The starting design was an 87-residue minibinder that laid a sheet of beta strands against a mostly helical face of its target, the urease accessory protein UreF from Kribbella. All structures and outcomes here come from calculations on the interface, not from measurements.

Target sequence: MSTAELVALMLTDGRLPTGGHTQSAGLEPAVRAGLGADGKQLADVTTYARDRLHTVTRVEAAVAVLARYITHSHQSEGLRLVEGAWAARTSSQVLRGVSRRQGRAYLRLAGRVWPEVLEHLQADSEVPRPIVIGVIGAVTGLSAEQVARIIAYDDVQSVVSASLKLLPVDPAEAATWLAGLHDDIEELVADVSPLTDIEKIPANGAPLIDQFAQNHATERMRLFHA

Starting binder sequence: MKVFLLVSYQKGNKQYYGVKEITLEELEEILKKVKKHFTKVYYEKYEDGILSLFFSNEEELLNLMVDVSYWSKEVKEKAEKIMKKFA

Modelled complex:
Amino acid sequence: MSTAELVALMLTDGRLPTGGHTQSAGLEPAVRAGLGADGKQLADVTTYARDRLHTVTRVEAAVAVLARYITHSHQSEGLRLVEGAWAARTSSQVLRGVSRRQGRAYLRLAGRVWPEVLEHLQADSEVPRPIVIGVIGAVTGLSAEQVARIIAYDDVQSVVSASLKLLPVDPAEAATWLAGLHDDIEELVADVSPLTDIEKIPANGAPLIDQFAQNHATERMRLFHA
Amino acid sequence: MKVFLLVSYQKGNKQYYGVKEITLEELEEILKKVKKHFTKVYYEKYEDGILSLFFSNEEELLNLMVDVSYWSKEVKEKAEKIMKKFA
Repeated sequence: MSTAELVALMLTDGRLPTGGHTQSAGLEPAVRAGLGADGKQLADVTTYARDRLHTVTRVEAAVAVLARYITHSHQSEGLRLVEGAWAARTSSQVLRGVSRRQGRAYLRLAGRVWPEVLEHLQADSEVPRPIVIGVIGAVTGLSAEQVARIIAYDDVQSVVSASLKLLPVDPAEAATWLAGLHDDIEELVADVSPLTDIEKIPANGAPLIDQFAQNHATERMRLFHA
Repeated sequence: MKVFLLVSYQKGNKQYYGVKEITLEELEEILKKVKKHFTKVYYEKYEDGILSLFFSNEEELLNLMVDVSYWSKEVKEKAEKIMKKFA
């Protein structure tokens, strides 16, 4: 096992202080809108996760792959354009804020563990999470596939983990949902890992996911921040 | 003086996105052309340094965003003044 593989395992570890425990990947507002209400939790949660892998998560994985490529090519001034391309595709201010807060947490950790990231990102910046992960990948030797997989797996894991708090779900059954999404994750990875051109980032939007995030941010009572 | 223009466009199931560095003069010209084609406009200023003009009609949604987070206070103020003319 290479040290790159250990870095990848570390980056998906929920015990890192990256704020992941406050995230439901949009599941909380979806549940409040009726997802899972009729006892079809397996189909609803996996369908929701799969929809994310075709939309929001695919965009973020592509962004992380591009951030890695640009950093690896020593063209870090282009990271601002990658951030712009991400922001254009993430029109919900709530979703942008979540990603920037997570990115700040990852950058704070990364600056201590892998100080080379600070040659590419200012320590106090609030760049979105996929860019930080892409830069980490470049400086630690992760492949484009590994970077994309980290983004996709973390997203699916966030949905599955949140379902344990939001729905009457057996944890063993939730683990089968995650395993059942591996092919969808690998399809995403194969699709975005070759990307080197900002203009080819996926254009698949998720207007309903954006609306749930906006409604969730204004709710008086909520379990998750987003 | 330059800013990043971020474009998010939706019509039905079709979506288009773009990012480009433009001058403030180009921004104003684009906004003049765009406003003619939409019936509603809404302005929002966000904490992350993005200024948005949301244009809509019965079929289309166009969000023109200007990212001023990496520019001087002078550029930010001028960009905001231009955007507000069209709100």

The binder's Phe4, Leu6, Tyr17, Val19 and Met65 covered a target helix running from Arg80 to Arg89. Near that helix's beginning, binder Tyr70 lay against Arg80 and hydrogen-bonded to Glu83, which also had binder Asp67 close by. Elsewhere, the binder's Tyr46, Asp48 and Ile50 met the target's Gln93, Arg96 and Arg100, and binder Gln15 reached a target loop at Gly205. Every mutation below was made in the binder, and each design was built from and compared with the best one so far, called the incumbent.

The first design carried tryptophan in place of Phe4 and aspartate in place of Ser8, and it was a much poorer predicted binder. Phe4 had rested against the target's Arg80 and Leu81, while Ser8 had only grazed target Ala88. The variant could not be placed reliably on the target. An oversized ring or a charge beside a nonpolar patch could have been responsible, but the two mutations were not separated.

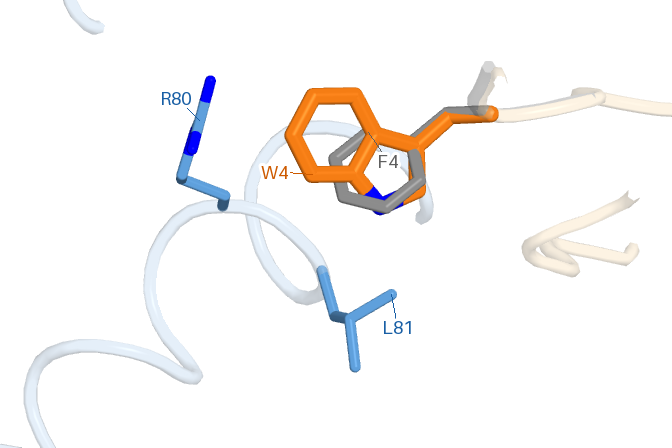
Tryptophan (orange) in place of Phe4 (gray), laid onto the earlier design's pose beside target Arg80 and Leu81 (blue). Each close-up shows one of several predicted models, with close polar atoms joined by dashes; a bond that most other predictions lack is treated as absent in the text.

Serine in place of Val19 was computed to be strongly unfavorable. The valine had fitted against the target's Leu81, Gly84 and Ala85, and with serine no dependable binding arrangement emerged. Glycine and alanine leave a shallow, nonpolar stretch on a helix, which a small polar side chain probably covered poorly.

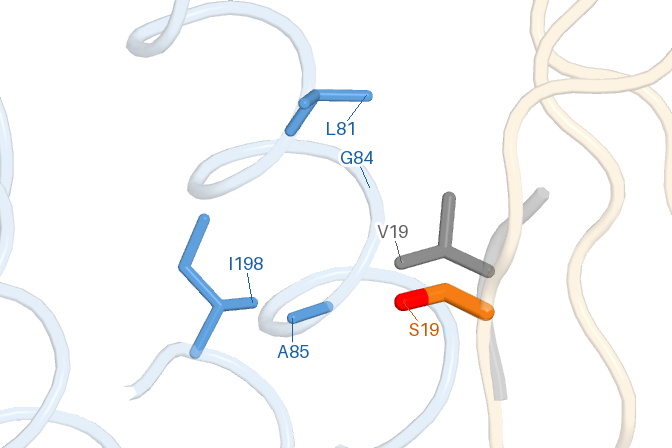
Serine in place of Val19, with target Leu81, Gly84, Ala85 and Ile198.

With phenylalanine in place of Tyr17, predicted binding was essentially unchanged. The new ring lay against the same target residues as the old one: Ala88, Arg89 and Ala203. These side chains differ only by a hydroxyl, so that group appeared to contribute little. The incumbent kept its tyrosine.

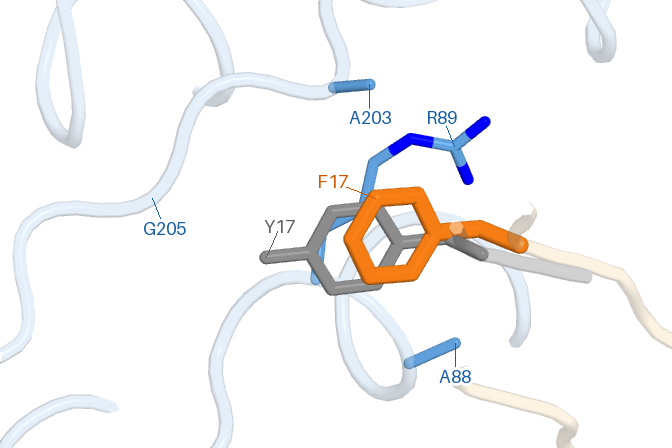
Phenylalanine in place of Tyr17, with target Ala88, Arg89, Ala203 and Gly205.

Threonine in place of Asp48 gave a far poorer predicted binder. From its loop, the aspartate had formed salt bridges with the target's Arg96 and Arg100 and had also pressed against the latter. The threonine design had no well-defined position on the target. A hydroxyl can make hydrogen bonds but cannot balance the charge of neighboring arginines, which was the likely difficulty.

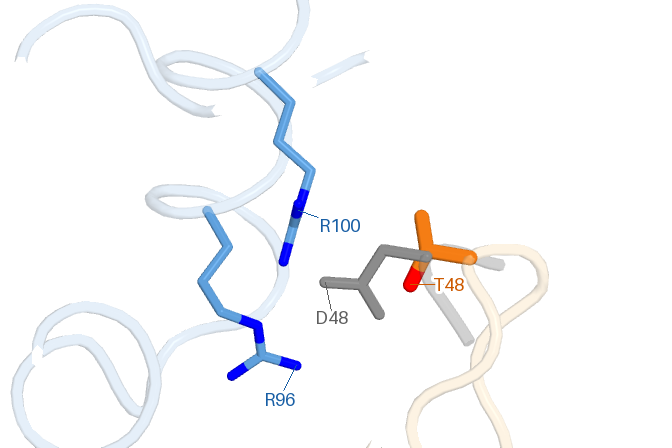
Threonine in place of Asp48, laid onto the earlier design's pose near target Arg96 and Arg100.

Tyrosine in place of Phe4 was computed to be about neutral and was not kept. Like phenylalanine, it sat against the target's Arg80 and Leu81. The site seemed to have room for an added hydroxyl but offered it no evident partner.

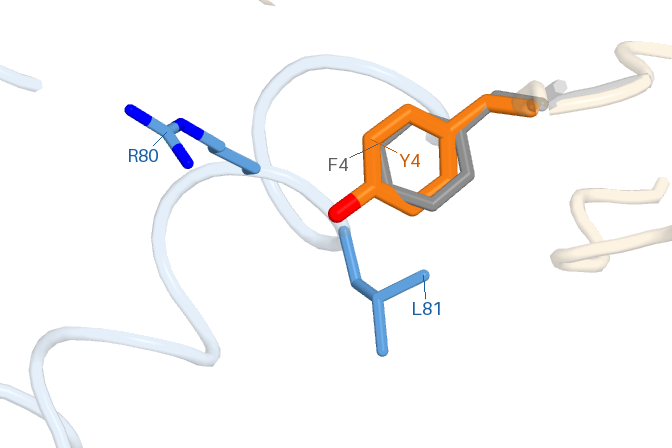
Tyrosine in place of Phe4, with target Arg80 and Leu81.

A design with serine in place of Asp48 was a much poorer predicted binder. Where aspartate had paired with the target's Arg96 and Arg100, serine yielded no trustworthy complex. Because serine lacks threonine's branching methyl group and also fared badly, the missing charge was a more plausible explanation than crowding.

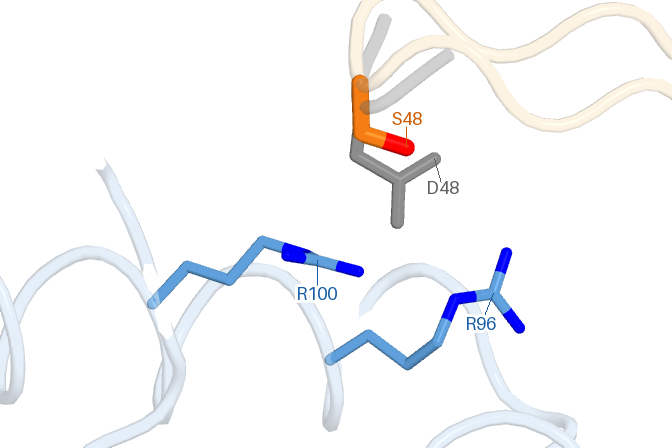
Serine in place of Asp48, laid onto the earlier design's pose near target Arg96 and Arg100.

Leucine in place of Phe4 was computed to be favorable, and this design became the incumbent. The ring had sat firmly against the target's Arg80 and Leu81, whereas leucine only brushed those residues and Gly84. Meanwhile, binder Glu21 gained a salt bridge to target Arg80. The smaller side chain may have given the arginine room to reach that partner, an example of how a mutation can matter beyond its own contacts.

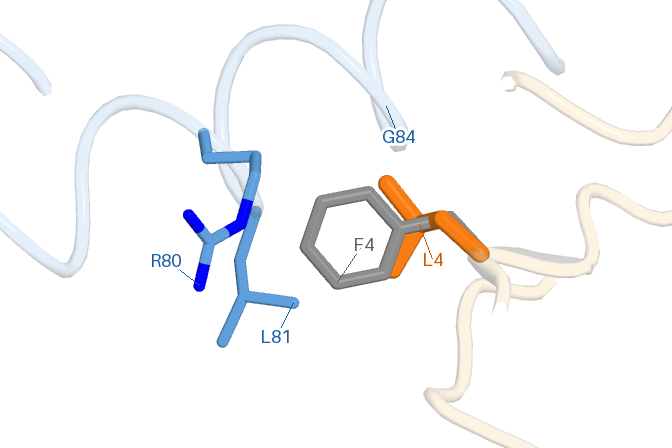
Leucine in place of Phe4, with target Arg80, Leu81 and Gly84.

Next came glutamine in place of Asp48, which was computed to be strongly unfavorable. The incumbent's salt bridges to target Arg96 and Arg100 gave way to a complex too uncertain to interpret. Glutamine has extra reach and a polar amide, but these apparently could not substitute for a carboxylate.

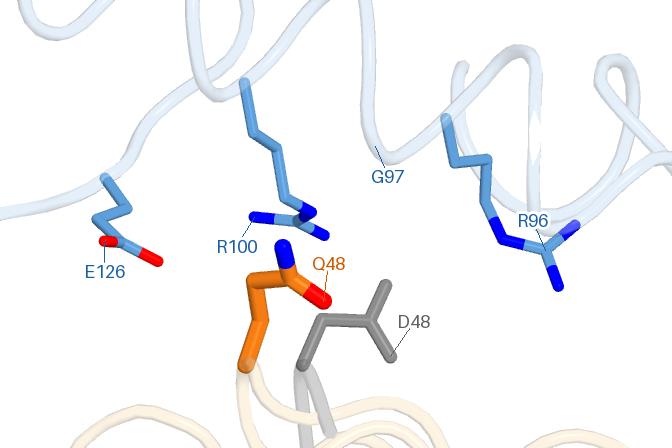
Glutamine in place of Asp48, with target Arg96, Gly97, Arg100 and Glu126.

Valine in place of Tyr17 made a poorer predicted binder. It still met the target's Ala88 and Arg89 but no longer reached Ala203 in a target loop. Valine generally suits beta strands, so the cost probably came from its shortness. Together with the neutral phenylalanine result, this suggested that the ring mattered because it spanned helix and loop.

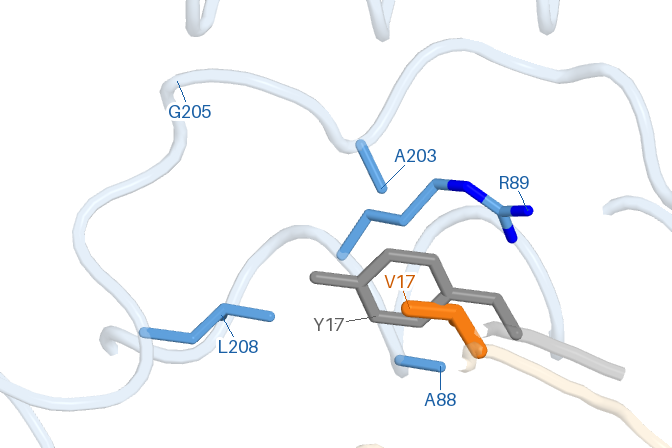
Valine in place of Tyr17, with target Ala88, Arg89, Ala203, Gly205 and Leu208.

With phenylalanine in place of Ile50, the design was a far poorer predicted binder. Isoleucine had leaned on target Arg96, next to the salt bridges made by binder Asp48, and the variant found no convincing fit. A large, rigid ring may have crowded that arginine or disturbed its pairing.

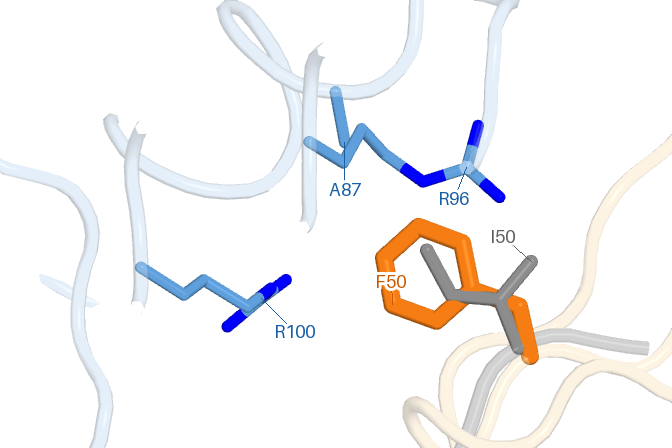
Phenylalanine in place of Ile50, with target Ala87, Arg96 and Arg100.

Isoleucine in place of Asp48 was computed to be highly unfavorable. A hydrocarbon side chain might in principle have preserved aspartate's close contact with target Arg100, though not the salt bridges to it and Arg96, but no reliable placement resulted. Small polar, longer polar and hydrophobic replacements had all done badly here, and their common feature was the loss of negative charge.

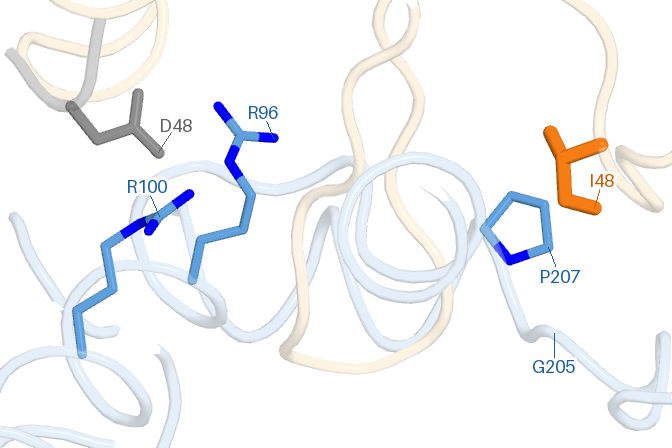
Isoleucine in place of Asp48, laid onto the earlier design's pose with target Arg96, Arg100, Gly205 and Pro207.

Combining tyrosine in place of Leu6 with phenylalanine in place of Gln10 produced a much poorer predicted binder. In the incumbent, Leu6 nestled against the target's Gly84 and Ala88, and Gln10 lightly touched target Pro207. How the variant sat was unclear. Tyrosine may have been too large for the gap between sheet and helix, although the mutation at position 10 could also have contributed.

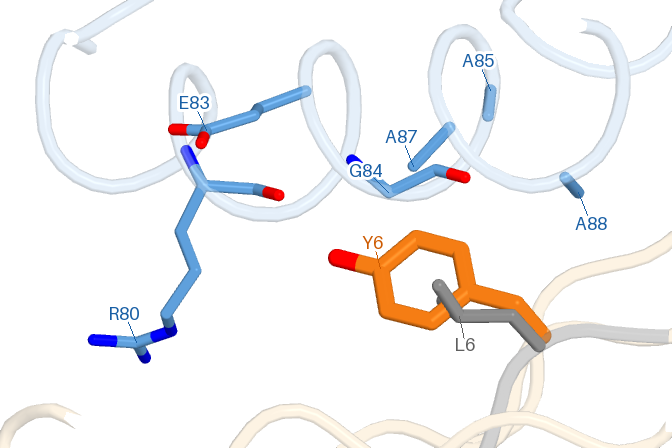
Tyrosine in place of Leu6, laid onto the earlier design's pose with target Arg80, Glu83, Gly84, Ala85, Ala87 and Ala88.

Leucine in place of Glu47, together with valine in place of Ile50, was computed to be strongly unfavorable. Glu47 had made only glancing contact with target Gln93, while Ile50 had supported target Arg96. The new design settled into no credible arrangement. Either a hydrophobic residue in the loop or a shorter support for the arginine might have upset this region, and the pair left the cause unresolved.

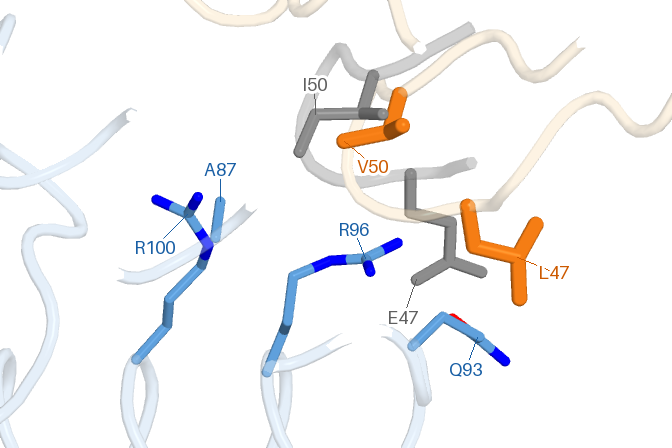
Valine in place of Ile50 and leucine in place of Glu47, with target Ala87, Gln93, Arg96 and Arg100.

Asparagine in place of Trp71 gave a much better predicted binder, which took over as the incumbent. The tryptophan, in a binder loop, had made no consistent contact with the target, and asparagine merely skimmed target Arg80. Elsewhere, binder Leu4 closed up against that arginine, while binder Met65 lost its contact with target Ala88. These small changes did not explain so large a gain, though removing a bulky side chain may have helped the loop settle.

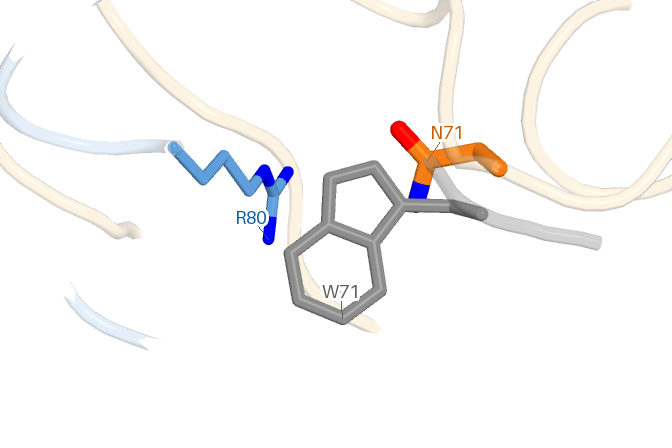
Asparagine in place of Trp71, with target Arg80.

Serine in place of Asp67 left predicted binding about where it was. The aspartate had sat near the target's Glu83, where like charges would be expected to repel. Serine made no lasting target contact, and binder Gln10 picked up one with target Leu208. The apparent repulsion seemed to have cost little, and Asp67 stayed.

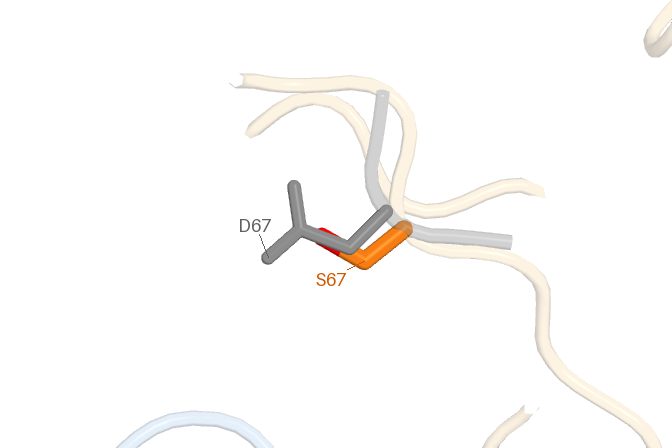
Serine in place of Asp67, with no target residue near enough to be drawn.

Glycine in place of Tyr46 and lysine in place of Asn71 were together computed to be favorable, and both passed into the new incumbent. Tyrosine had lain against target Gln93, which glycine scarcely touched, and lysine gave up asparagine's faint contact with target Arg80. The binder shifted, so that its Glu44 now rested against and hydrogen-bonded to target Gln93, which also gained a backbone hydrogen bond with binder Glu47. In exchange, binder Leu4 eased away from target Arg80, and binder Tyr70 lost its hydrogen bond to target Glu83. Removing the ring may have opened the way for the new polar contacts, but neither mutation was tested alone.

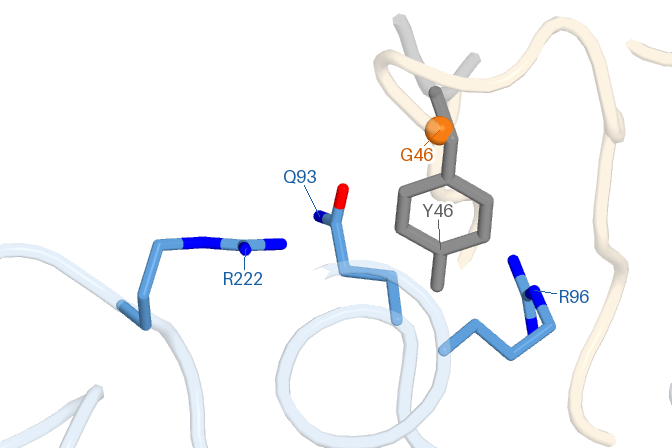
Glycine in place of Tyr46, with target Gln93, Arg96 and Arg222.

The design with glycine in place of Glu44 was a far poorer predicted binder. Glycine retained neither the hydrogen bond nor the close fit with target Gln93. The binder moved, and the backbone hydrogen bond between its Glu47 and that glutamine disappeared too. Glu44 probably held this group of contacts together, although another glycine might also have loosened the strand.

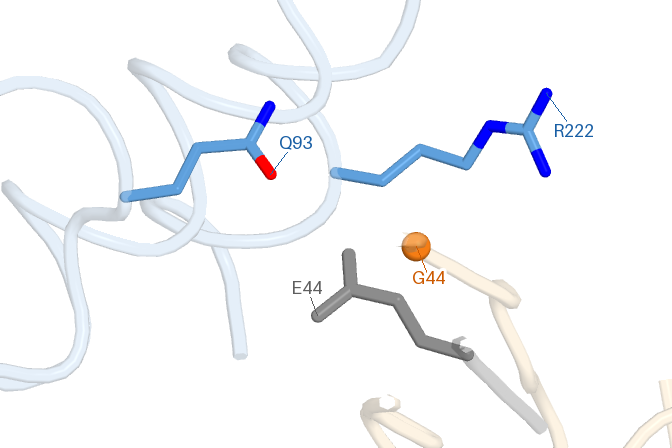
Glycine in place of Glu44, with target Gln93 and Arg222.

Tyrosine in place of Gln15 was computed to be unfavorable. Both side chains lay against the target's Gly205, but only glutamine hydrogen-bonded to its backbone. An exposed loop backbone offers polar groups, and covering them with a ring apparently did not repay the lost bond.

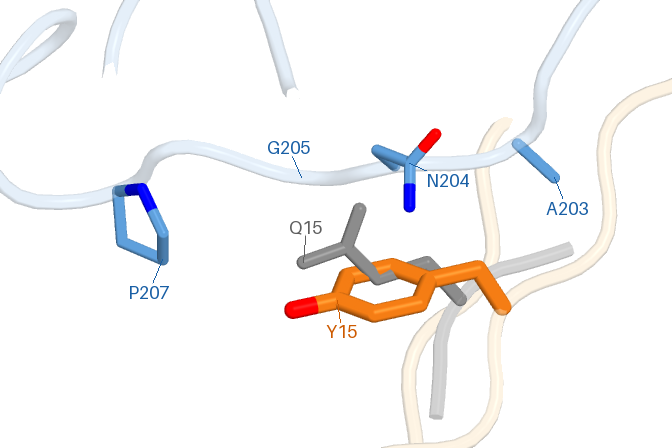
Tyrosine in place of Gln15, with target Ala203, Asn204, Gly205 and Pro207.

The best design overall carried leucine in place of Phe4, glycine in place of Tyr46 and lysine in place of Trp71. It was a much better predicted binder than the start, and its interface was modelled with confidence.

Final binder sequence: MKVLLLVSYQKGNKQYYGVKEITLEELEEILKKVKKHFTKVYYEKGEDGILSLFFSNEEELLNLMVDVSYKSKEVKEKAEKIMKKFA

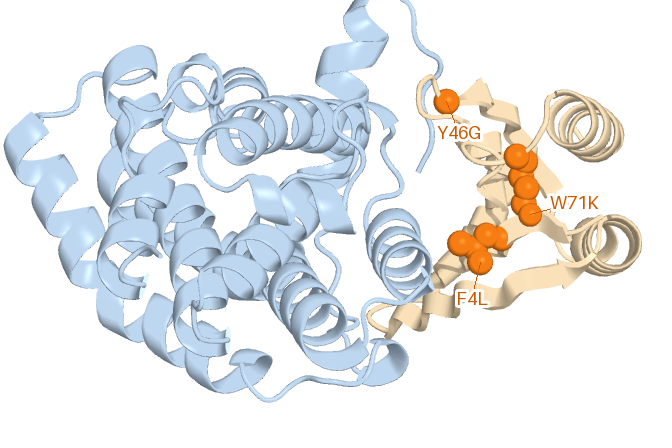
The whole final complex, with the target in pale blue, the binder in pale orange and the side chains that differ from the start as orange spheres.

Against this face of UreF, the predictions most consistently favored aspartate at binder position 48, facing the target's Arg96 and Arg100, with isoleucine beside it at position 50. Over the target's Gly84, Ala85 and Ala88, they favored a nonpolar surface, supplied by binder Val19, Leu6 and an aromatic ring at position 17 long enough to reach target Ala203. They also favored well-placed hydrogen bonds, from binder Gln15 to the backbone of target Gly205 and, in the design with Gly46, from binder Glu44 to target Gln93.

Extra bulk brought no predicted benefit: leucine did better than an aromatic ring at binder position 4, and the best designs had a polar residue instead of tryptophan at 71. The predictions argued against neutralizing the binder's Asp48, making Val19 small and polar, shortening Tyr17, putting a ring at position 50, or removing the hydrogen-bonding side chains at 15 and 44.